Mutating a minibinder against an Acinetobacter mobilization protein

Target, the Acinetobacter mobilization protein (possibly a single domain of it): MEDKALRNKQILVRLTIDEYQKMVASSNALQMNKSDYMRMKILTESHAQIIDPRDIHAIRIAGLVLVKLLEELKDTQLIPHELEDIKQLIDELKIIVRRLNDSVSKV

Starting binder: SEEEEVIEEGIEIALEVVMLELKIIKKKGLDSPKAKKQIKKYEKNYKAYEKMKKNPMSIKEKLKLLVSVTELSIDASELLIENN

In silico complex, binder last:
Amino acid sequence: MEDKALRNKQILVRLTIDEYQKMVASSNALQMNKSDYMRMKILTESHAQIIDPRDIHAIRIAGLVLVKLLEELKDTQLIPHELEDIKQLIDELKIIVRRLNDSVSKV
Amino acid sequence: SEEEEVIEEGIEIALEVVMLELKIIKKKGLDSPKAKKQIKKYEKNYKAYEKMKKNPMSIKEKLKLLVSVTELSIDASELLIENN
């Protein structure tokens, strides 16, 4: 029945008094305890508005696969597995491009 | 930077995909308005890429170019599929 990870890891971070007072003021304004506030700030910044380099690499990899497929064609007529391969690659590219485009508009 | 180099490589590869797809479209004799529009977009994106190589661009501008060329590669792939 224990299907949630325990919070059993910690890190010590030293703050100047000004840094500490700013953190306390912000957490109090949001009516959050310090731990909840720090998790929100750390985890939100980890996930929010940052261009994911894995998406850039995936675009490059998908492009390289497409180049290989297109260069190896024996005919201008695509056979069924070539069509399916290209279709799957462009479906993946559509997902990645939508995600990347959303991120770029916020940069 | 390493990040900018990966973006630039992505742009170059996507342009190569489009070029190869447009060659196949041409060999098939496809002369539709859609094919002509894609050729114009390729030329525009290629000129933007050449400008990027000669004059530094911001990461945001490079990412926009990457998106533009990648979307064109998707469109060219769809045209190939539609006209198979």

All structures here were modeled, so every effect on binding is a prediction rather than a measurement.

1. The first variant combined V6T and L80A. In the binder's first helix, V6 had packed against target I56 and H57, while L80, in its third helix, only grazed target L70. Predicted affinity was far lower, and no reliable bound structure emerged. Both mutations removed hydrophobic surface, which may have mattered, but their effects could not be separated. The starting design remained the baseline.

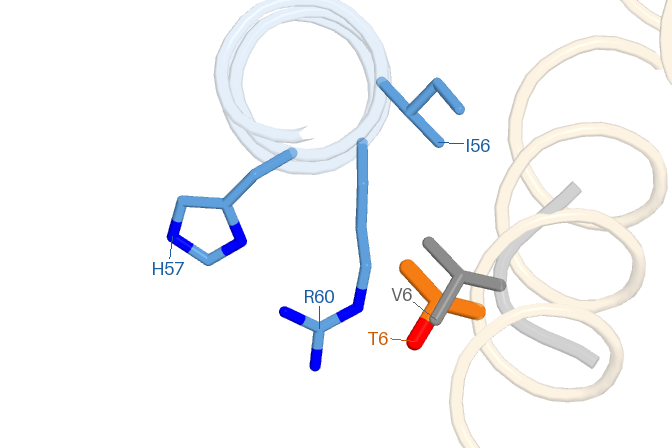
V6T beside target I56, H57 and R60, with the old side chain in gray, the new one in orange and target residues in blue. In every panel, a dashed line is a polar contact in that particular model; a bond that most other predictions lack is treated as absent in the text.

2. V67A was paired with L80F, both in helix 3. Binder V67 had rested on target L100 and N101, and L80 lay at the edge of target L70. Computed binding went down sharply, and the binder's placement became uncertain. Alanine may have left a gap against L100, or phenylalanine may have been awkward to accommodate.

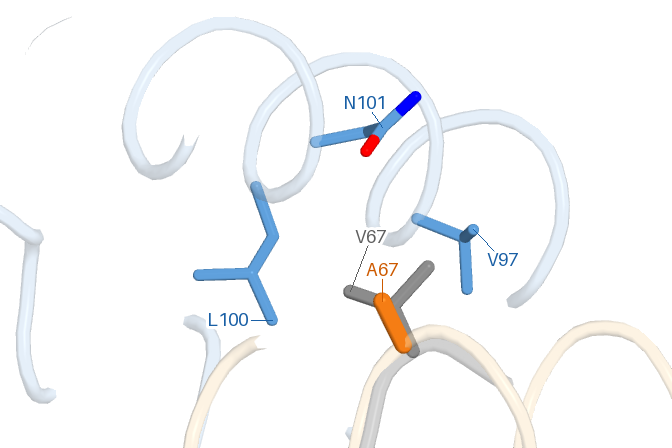
V67A near target V97, L100 and N101, with the variant superimposed on the baseline's pose.

3. Next came V6E and E21L, both in helix 1. V6 had contacted target I56 and H57, and E21 had lain against target L70. Predicted affinity was much higher, and this became the baseline. E6 kept the old packing while adding a hydrogen bond to target H57 and a salt bridge to target R60. L21 still met L70, now offering a hydrocarbon side chain in place of a charged one, and binder L80 settled against target L78. Both mutations plausibly matched their surroundings better, though neither was tested alone.

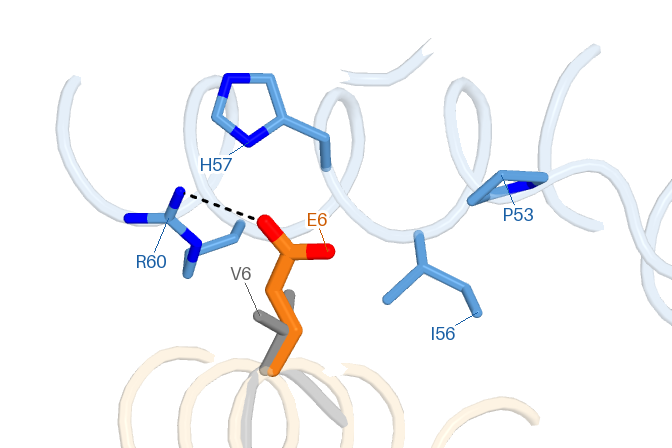
V6E with target P53, I56, H57 and R60.

4. E6Q and T70G altered the glutamate that bonded to target H57 and R60 and a helix 3 threonine that packed on target V97. The predicted effect was strongly negative, with no trustworthy model of the complex. Glutamine cannot form a salt bridge, and glycine both removes a side chain and tends to destabilize helices, so either could have been responsible.

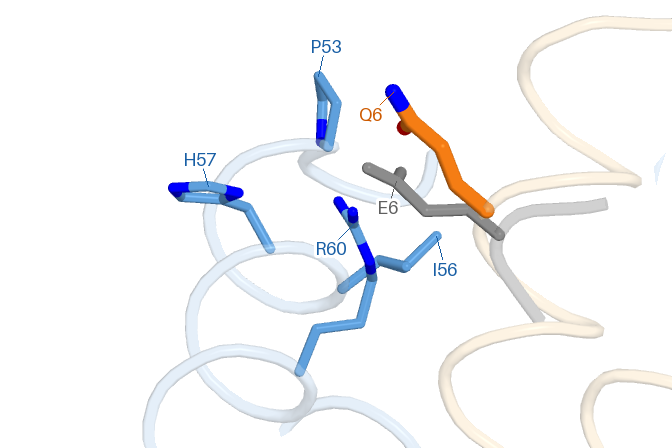
E6Q with target P53, I56, H57 and R60.

5. V67I went in with S77K. The valine had touched target L100 and N101, and the serine, further along helix 3, had sat against target I90. This pair was expected to hurt badly, and it yielded no convincing binding mode. Isoleucine adds just one carbon, which might matter in a tight fit, while lysine brought length and charge to a small site facing a hydrophobic residue.

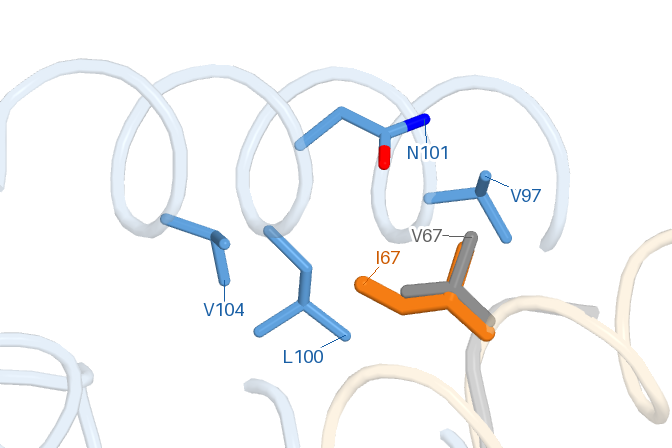
V67I among target V97, L100, N101 and V104.

6. V17F and L21W put aromatic rings on helix 1, where V17 had packed on target G63 and L66, and L21 on target L70. Predicted affinity was about the same, so the baseline was kept. F17 lay against target L66, V67 and L70, whereas W21 hardly reached L70. Binder L20 lost its contact with target V67, and binder K27 and K28 lost interactions with target T76. This stretch seemed able to accommodate larger residues, perhaps by trading one contact for another.

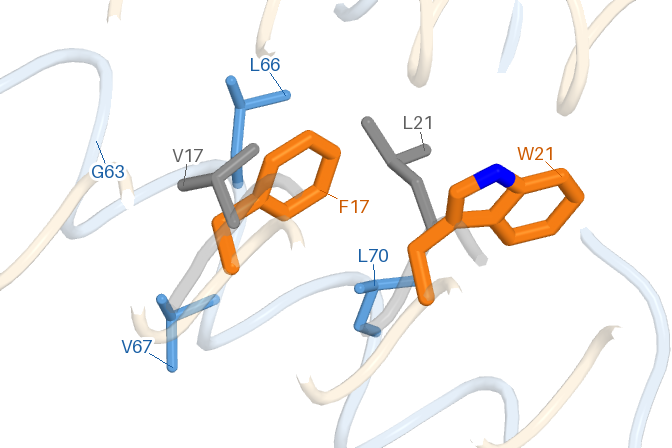
V17F and L21W with target G63, L66, V67 and L70.

7. S77W and I81F placed rings on helix 3, replacing a serine against target I90 and an isoleucine against target L83 and K87. Computed binding dropped a long way. W77 reached target I86 as well as I90, but F81 had no consistent partner. In helix 1, E6 stopped packing on target H57, and I24 and K27 left target T76. The added bulk probably shifted the whole binder, and the contacts gained elsewhere did not compensate.

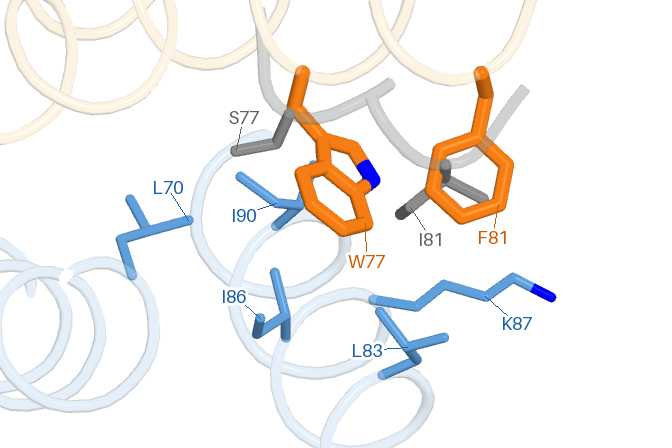
S77W and I81F with target L70, L83, I86, K87 and I90.

8. L80Q and I81L changed neighbors near the end of helix 3, which had packed on target L78 and on target L83 and K87, respectively. The combination was predicted to be very harmful, and the model could not place the binder with confidence. A polar glutamine would be a poor partner for L78, although the altered branching at 81 could also have contributed.

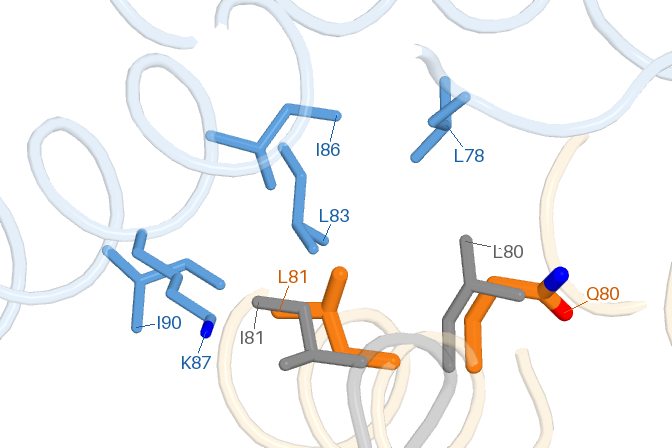
I81L and L80Q with target L78, L83, I86, K87 and I90.

9. L80M was combined with N84V. L80 had touched target L78, and the binder's terminal N84 had hydrogen-bonded to target Q77 and the L78 backbone while packing on L78 and L83. Predicted affinity was far lower. M80 contacted target L70 instead, V84 only brushed L78, and helix 1 lost interactions with target T76. A valine side chain cannot make hydrogen bonds, so a loosened grip on the target's loop was a plausible cause.

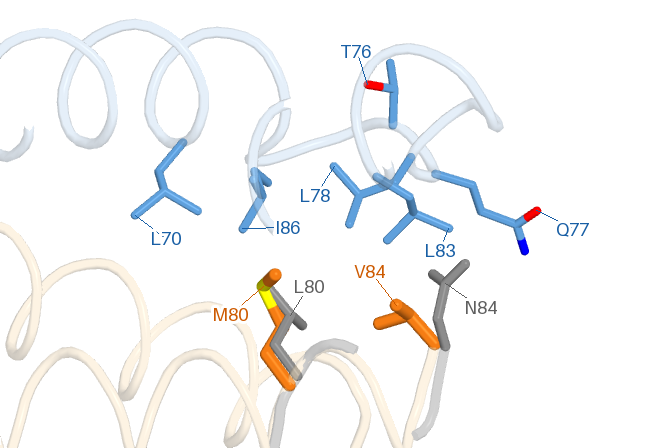
N84V and L80M with target L70, T76, Q77, L78, L83 and I86.

10. I13M and K28D both lay in helix 1. I13 had nestled against target R60, G63 and L64, and K28 had packed on target T76 and hydrogen-bonded to its backbone. Computed binding went down steeply, leaving no dependable structure. The target's glycine leaves a shallow hollow that isoleucine may have filled better than flexible methionine. Aspartate also reversed the charge at 28 and could not donate the same hydrogen bond.

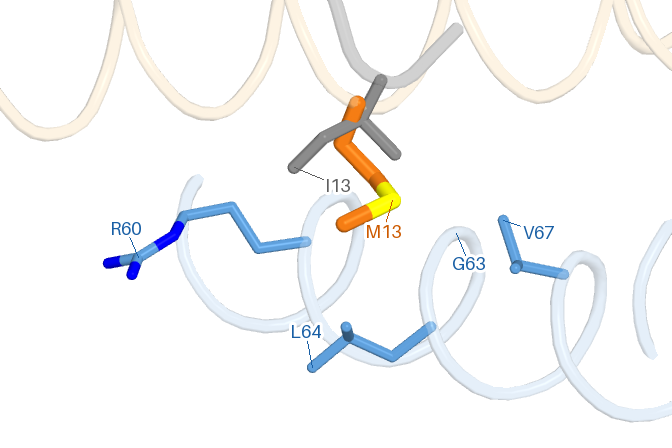
I13M against target R60, G63, L64 and V67.

11. L66F and E78R followed, in helix 3. Binder L66 had packed on target I59 and L100, and E78 had formed a salt bridge with target K94. The predicted effect was large and negative, and the docking was unresolved. Arginine would have set a positive charge against K94, and the ring may have crowded the hydrophobic patch.

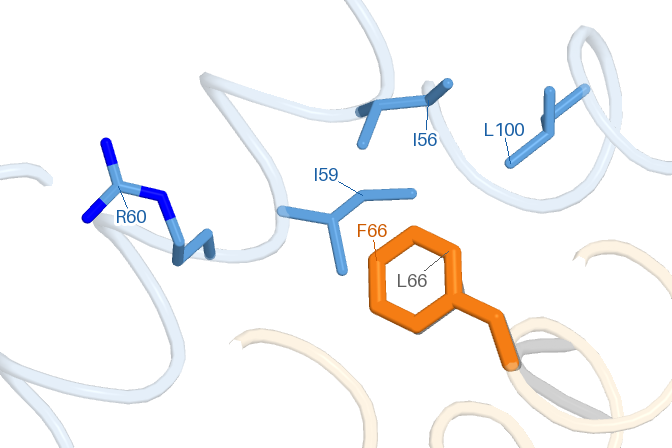
L66F with target I56, I59, R60 and L100.

12. K28T and V67Y replaced the lysine bonded to target T76 and the valine resting on target L100 and N101. They were expected to hurt considerably, and no credible complex was obtained. Smaller, slightly larger and much larger residues at binder position 67 had now all fared poorly. That suggested a fit specific to valine, though each had come with a second mutation.

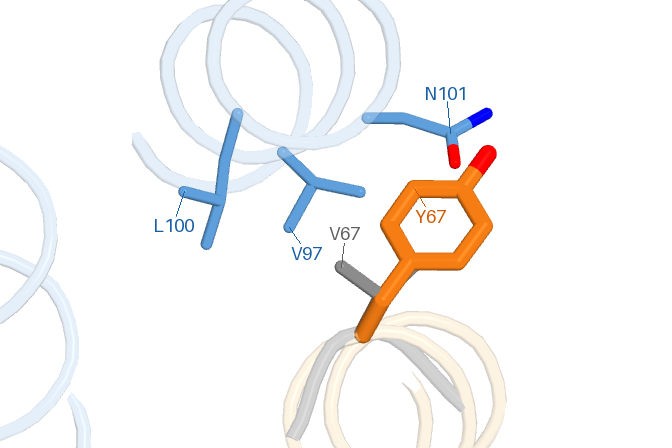
V67Y near target V97, L100 and N101, with the variant overlaid on the baseline's pose.

13. I13K and N84L changed the isoleucine on target R60, G63 and L64 and the asparagine bonded to target Q77 and L78. Predicted affinity was much lower. K13 kept G63 and L64 but lost R60, possibly through charge repulsion. L84 touched only target L83, without the asparagine's hydrogen bonds, and interactions with target T76 were lost too. As in variant 9, a hydrophobic residue seemed a poor substitute at the terminus.

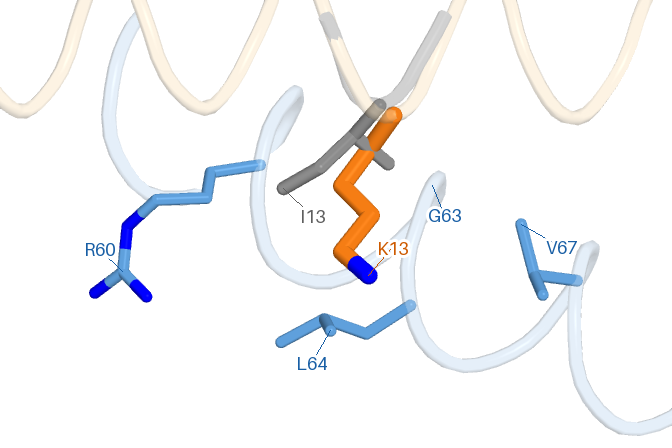
I13K with target R60, G63, L64 and V67.

14. I7D and I74T made one position in each contacting helix more polar. I7 had packed on target I56, and I74 on target L93 and K94. Computed binding fell heavily, with no well-defined arrangement of the two chains. Shorter, polar side chains would presumably have covered the target's hydrophobic I56 and L93 less well.

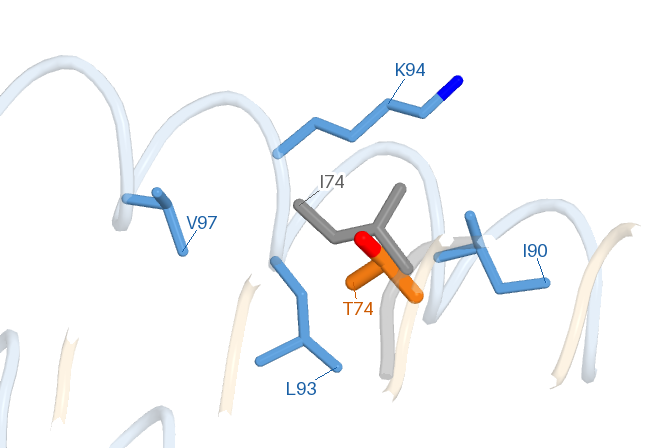
I74T with target I90, L93, K94 and V97.

15. K28N and K64V replaced the lysine at target T76 and a helix 3 lysine lying on target V104. The pair was predicted to be roughly harmless, and the baseline stayed. N28 made no lasting contact, and V64 barely met V104. Binder I24 moved from T76 to target L70 and K74, and binder K27 formed a salt bridge with target D75. This end of helix 1 apparently had alternative ways to sit, which cast more suspicion on I13M and V67Y in variants 10 and 12.

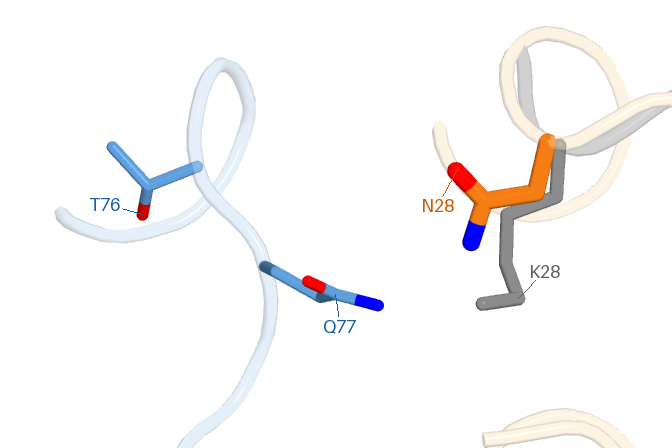
K28N beside target T76 and Q77.

16. L21G was tried with I81L. L21 had packed on target L70, and I81 on target L83 and K87. Predicted affinity was lower. G21 scarcely touched L70, and L81 kept K87 but exchanged L83 for target I86. Binder I24 shifted onto target L70, L73 and K74, while E6 lost its packing on target H57. Glycine probably cost both packing and helix stability. Since I81L allowed a bound structure here, L80Q looked the likelier cause of the larger loss in variant 8.

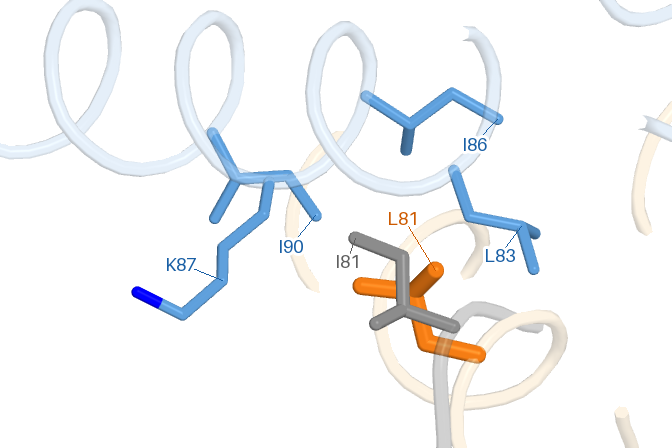
I81L with target L83, I86, K87 and I90.

17. I13V and I81A trimmed the isoleucines that met target R60, G63 and L64 and target L83 and K87, respectively. The predicted effect was severely negative, and the bound geometry was uncertain. Both smaller side chains may have left gaps. Like methionine and lysine before it, valine at 13 gave no sign of matching isoleucine, though none was tested alone.

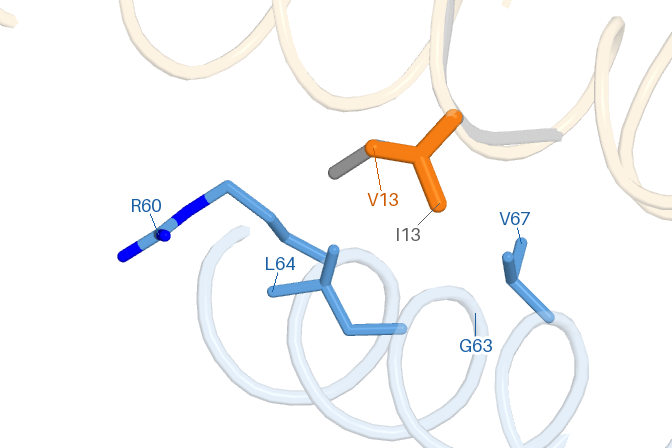
I13V near target R60, G63, L64 and V67, with the variant placed on the baseline's pose.

18. L20K was paired with I59K. Binder L20, in helix 1, had packed on target V67, L70 and E71, whereas binder I59, in helix 3, had no regular contact with the target. Computed binding went up, and this variant became the baseline. K20 preserved the leucine's packing and added a salt bridge to target E71, a glutamate that also lay close to the like-charged binder E16. Binder E3 gained contact with target I56. K59 stayed off the interface, making L20K the more likely contributor, although an indirect effect of I59K could not be excluded.

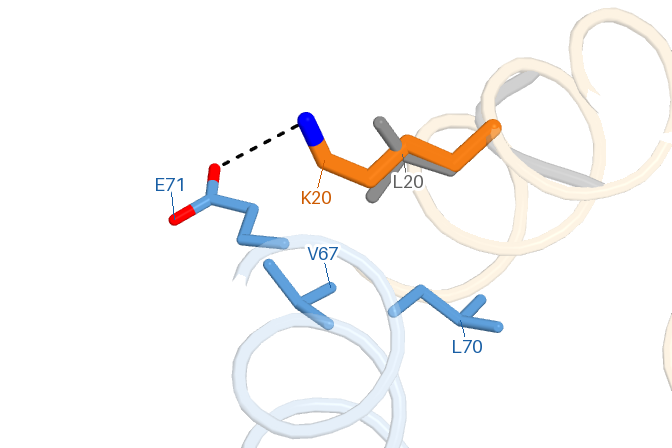
L20K with target V67, L70 and E71.

The best design overall was variant 18, which carried V6E, L20K, E21L and I59K. Its modeled interface was confident, and its predicted affinity was far higher than that of the starting binder.

Final binder: SEEEEEIEEGIEIALEVVMKLLKIIKKKGLDSPKAKKQIKKYEKNYKAYEKMKKNPMSKKEKLKLLVSVTELSIDASELLIENN

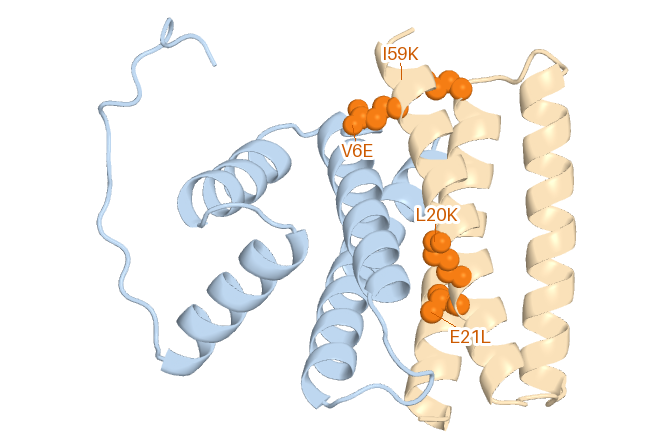
The final complex, with the target in pale blue, the binder in pale orange and the side chains that differ from the start as orange spheres.

For this target, the predictions favored closely fitted hydrophobic packing from binder helices 1 and 3, supported by complementary charges. Because mutations came in pairs, the preferences at single positions remain inferences. On helix 1, they pointed to glutamate at 6 for target H57 and R60, isoleucine at 7 for target I56, and isoleucine at 13 over target G63. Further along, lysine at 20 suited target E71, and leucine at 21 suited target L70. Binder positions 17, 21, 28 and 64 tolerated some change without a predicted gain.

On helix 3, the models favored keeping binder L66, V67, T70, I74 and a small residue at 77 against the target's hydrophobic stripe of I59, I90, L93, V97 and L100. They also favored binder E78 opposite target K94, binder L80 and I81 against target L78 and L83, and a terminal asparagine to hydrogen-bond with the target's Q77–L78 loop. The changes to avoid, by these predictions, were resizing binder 13 or 67, putting large rings on helix 3, introducing glycine into the contacting helices, replacing well-packed hydrophobic residues with short polar ones, and facing target R60 or K94 with a positive charge.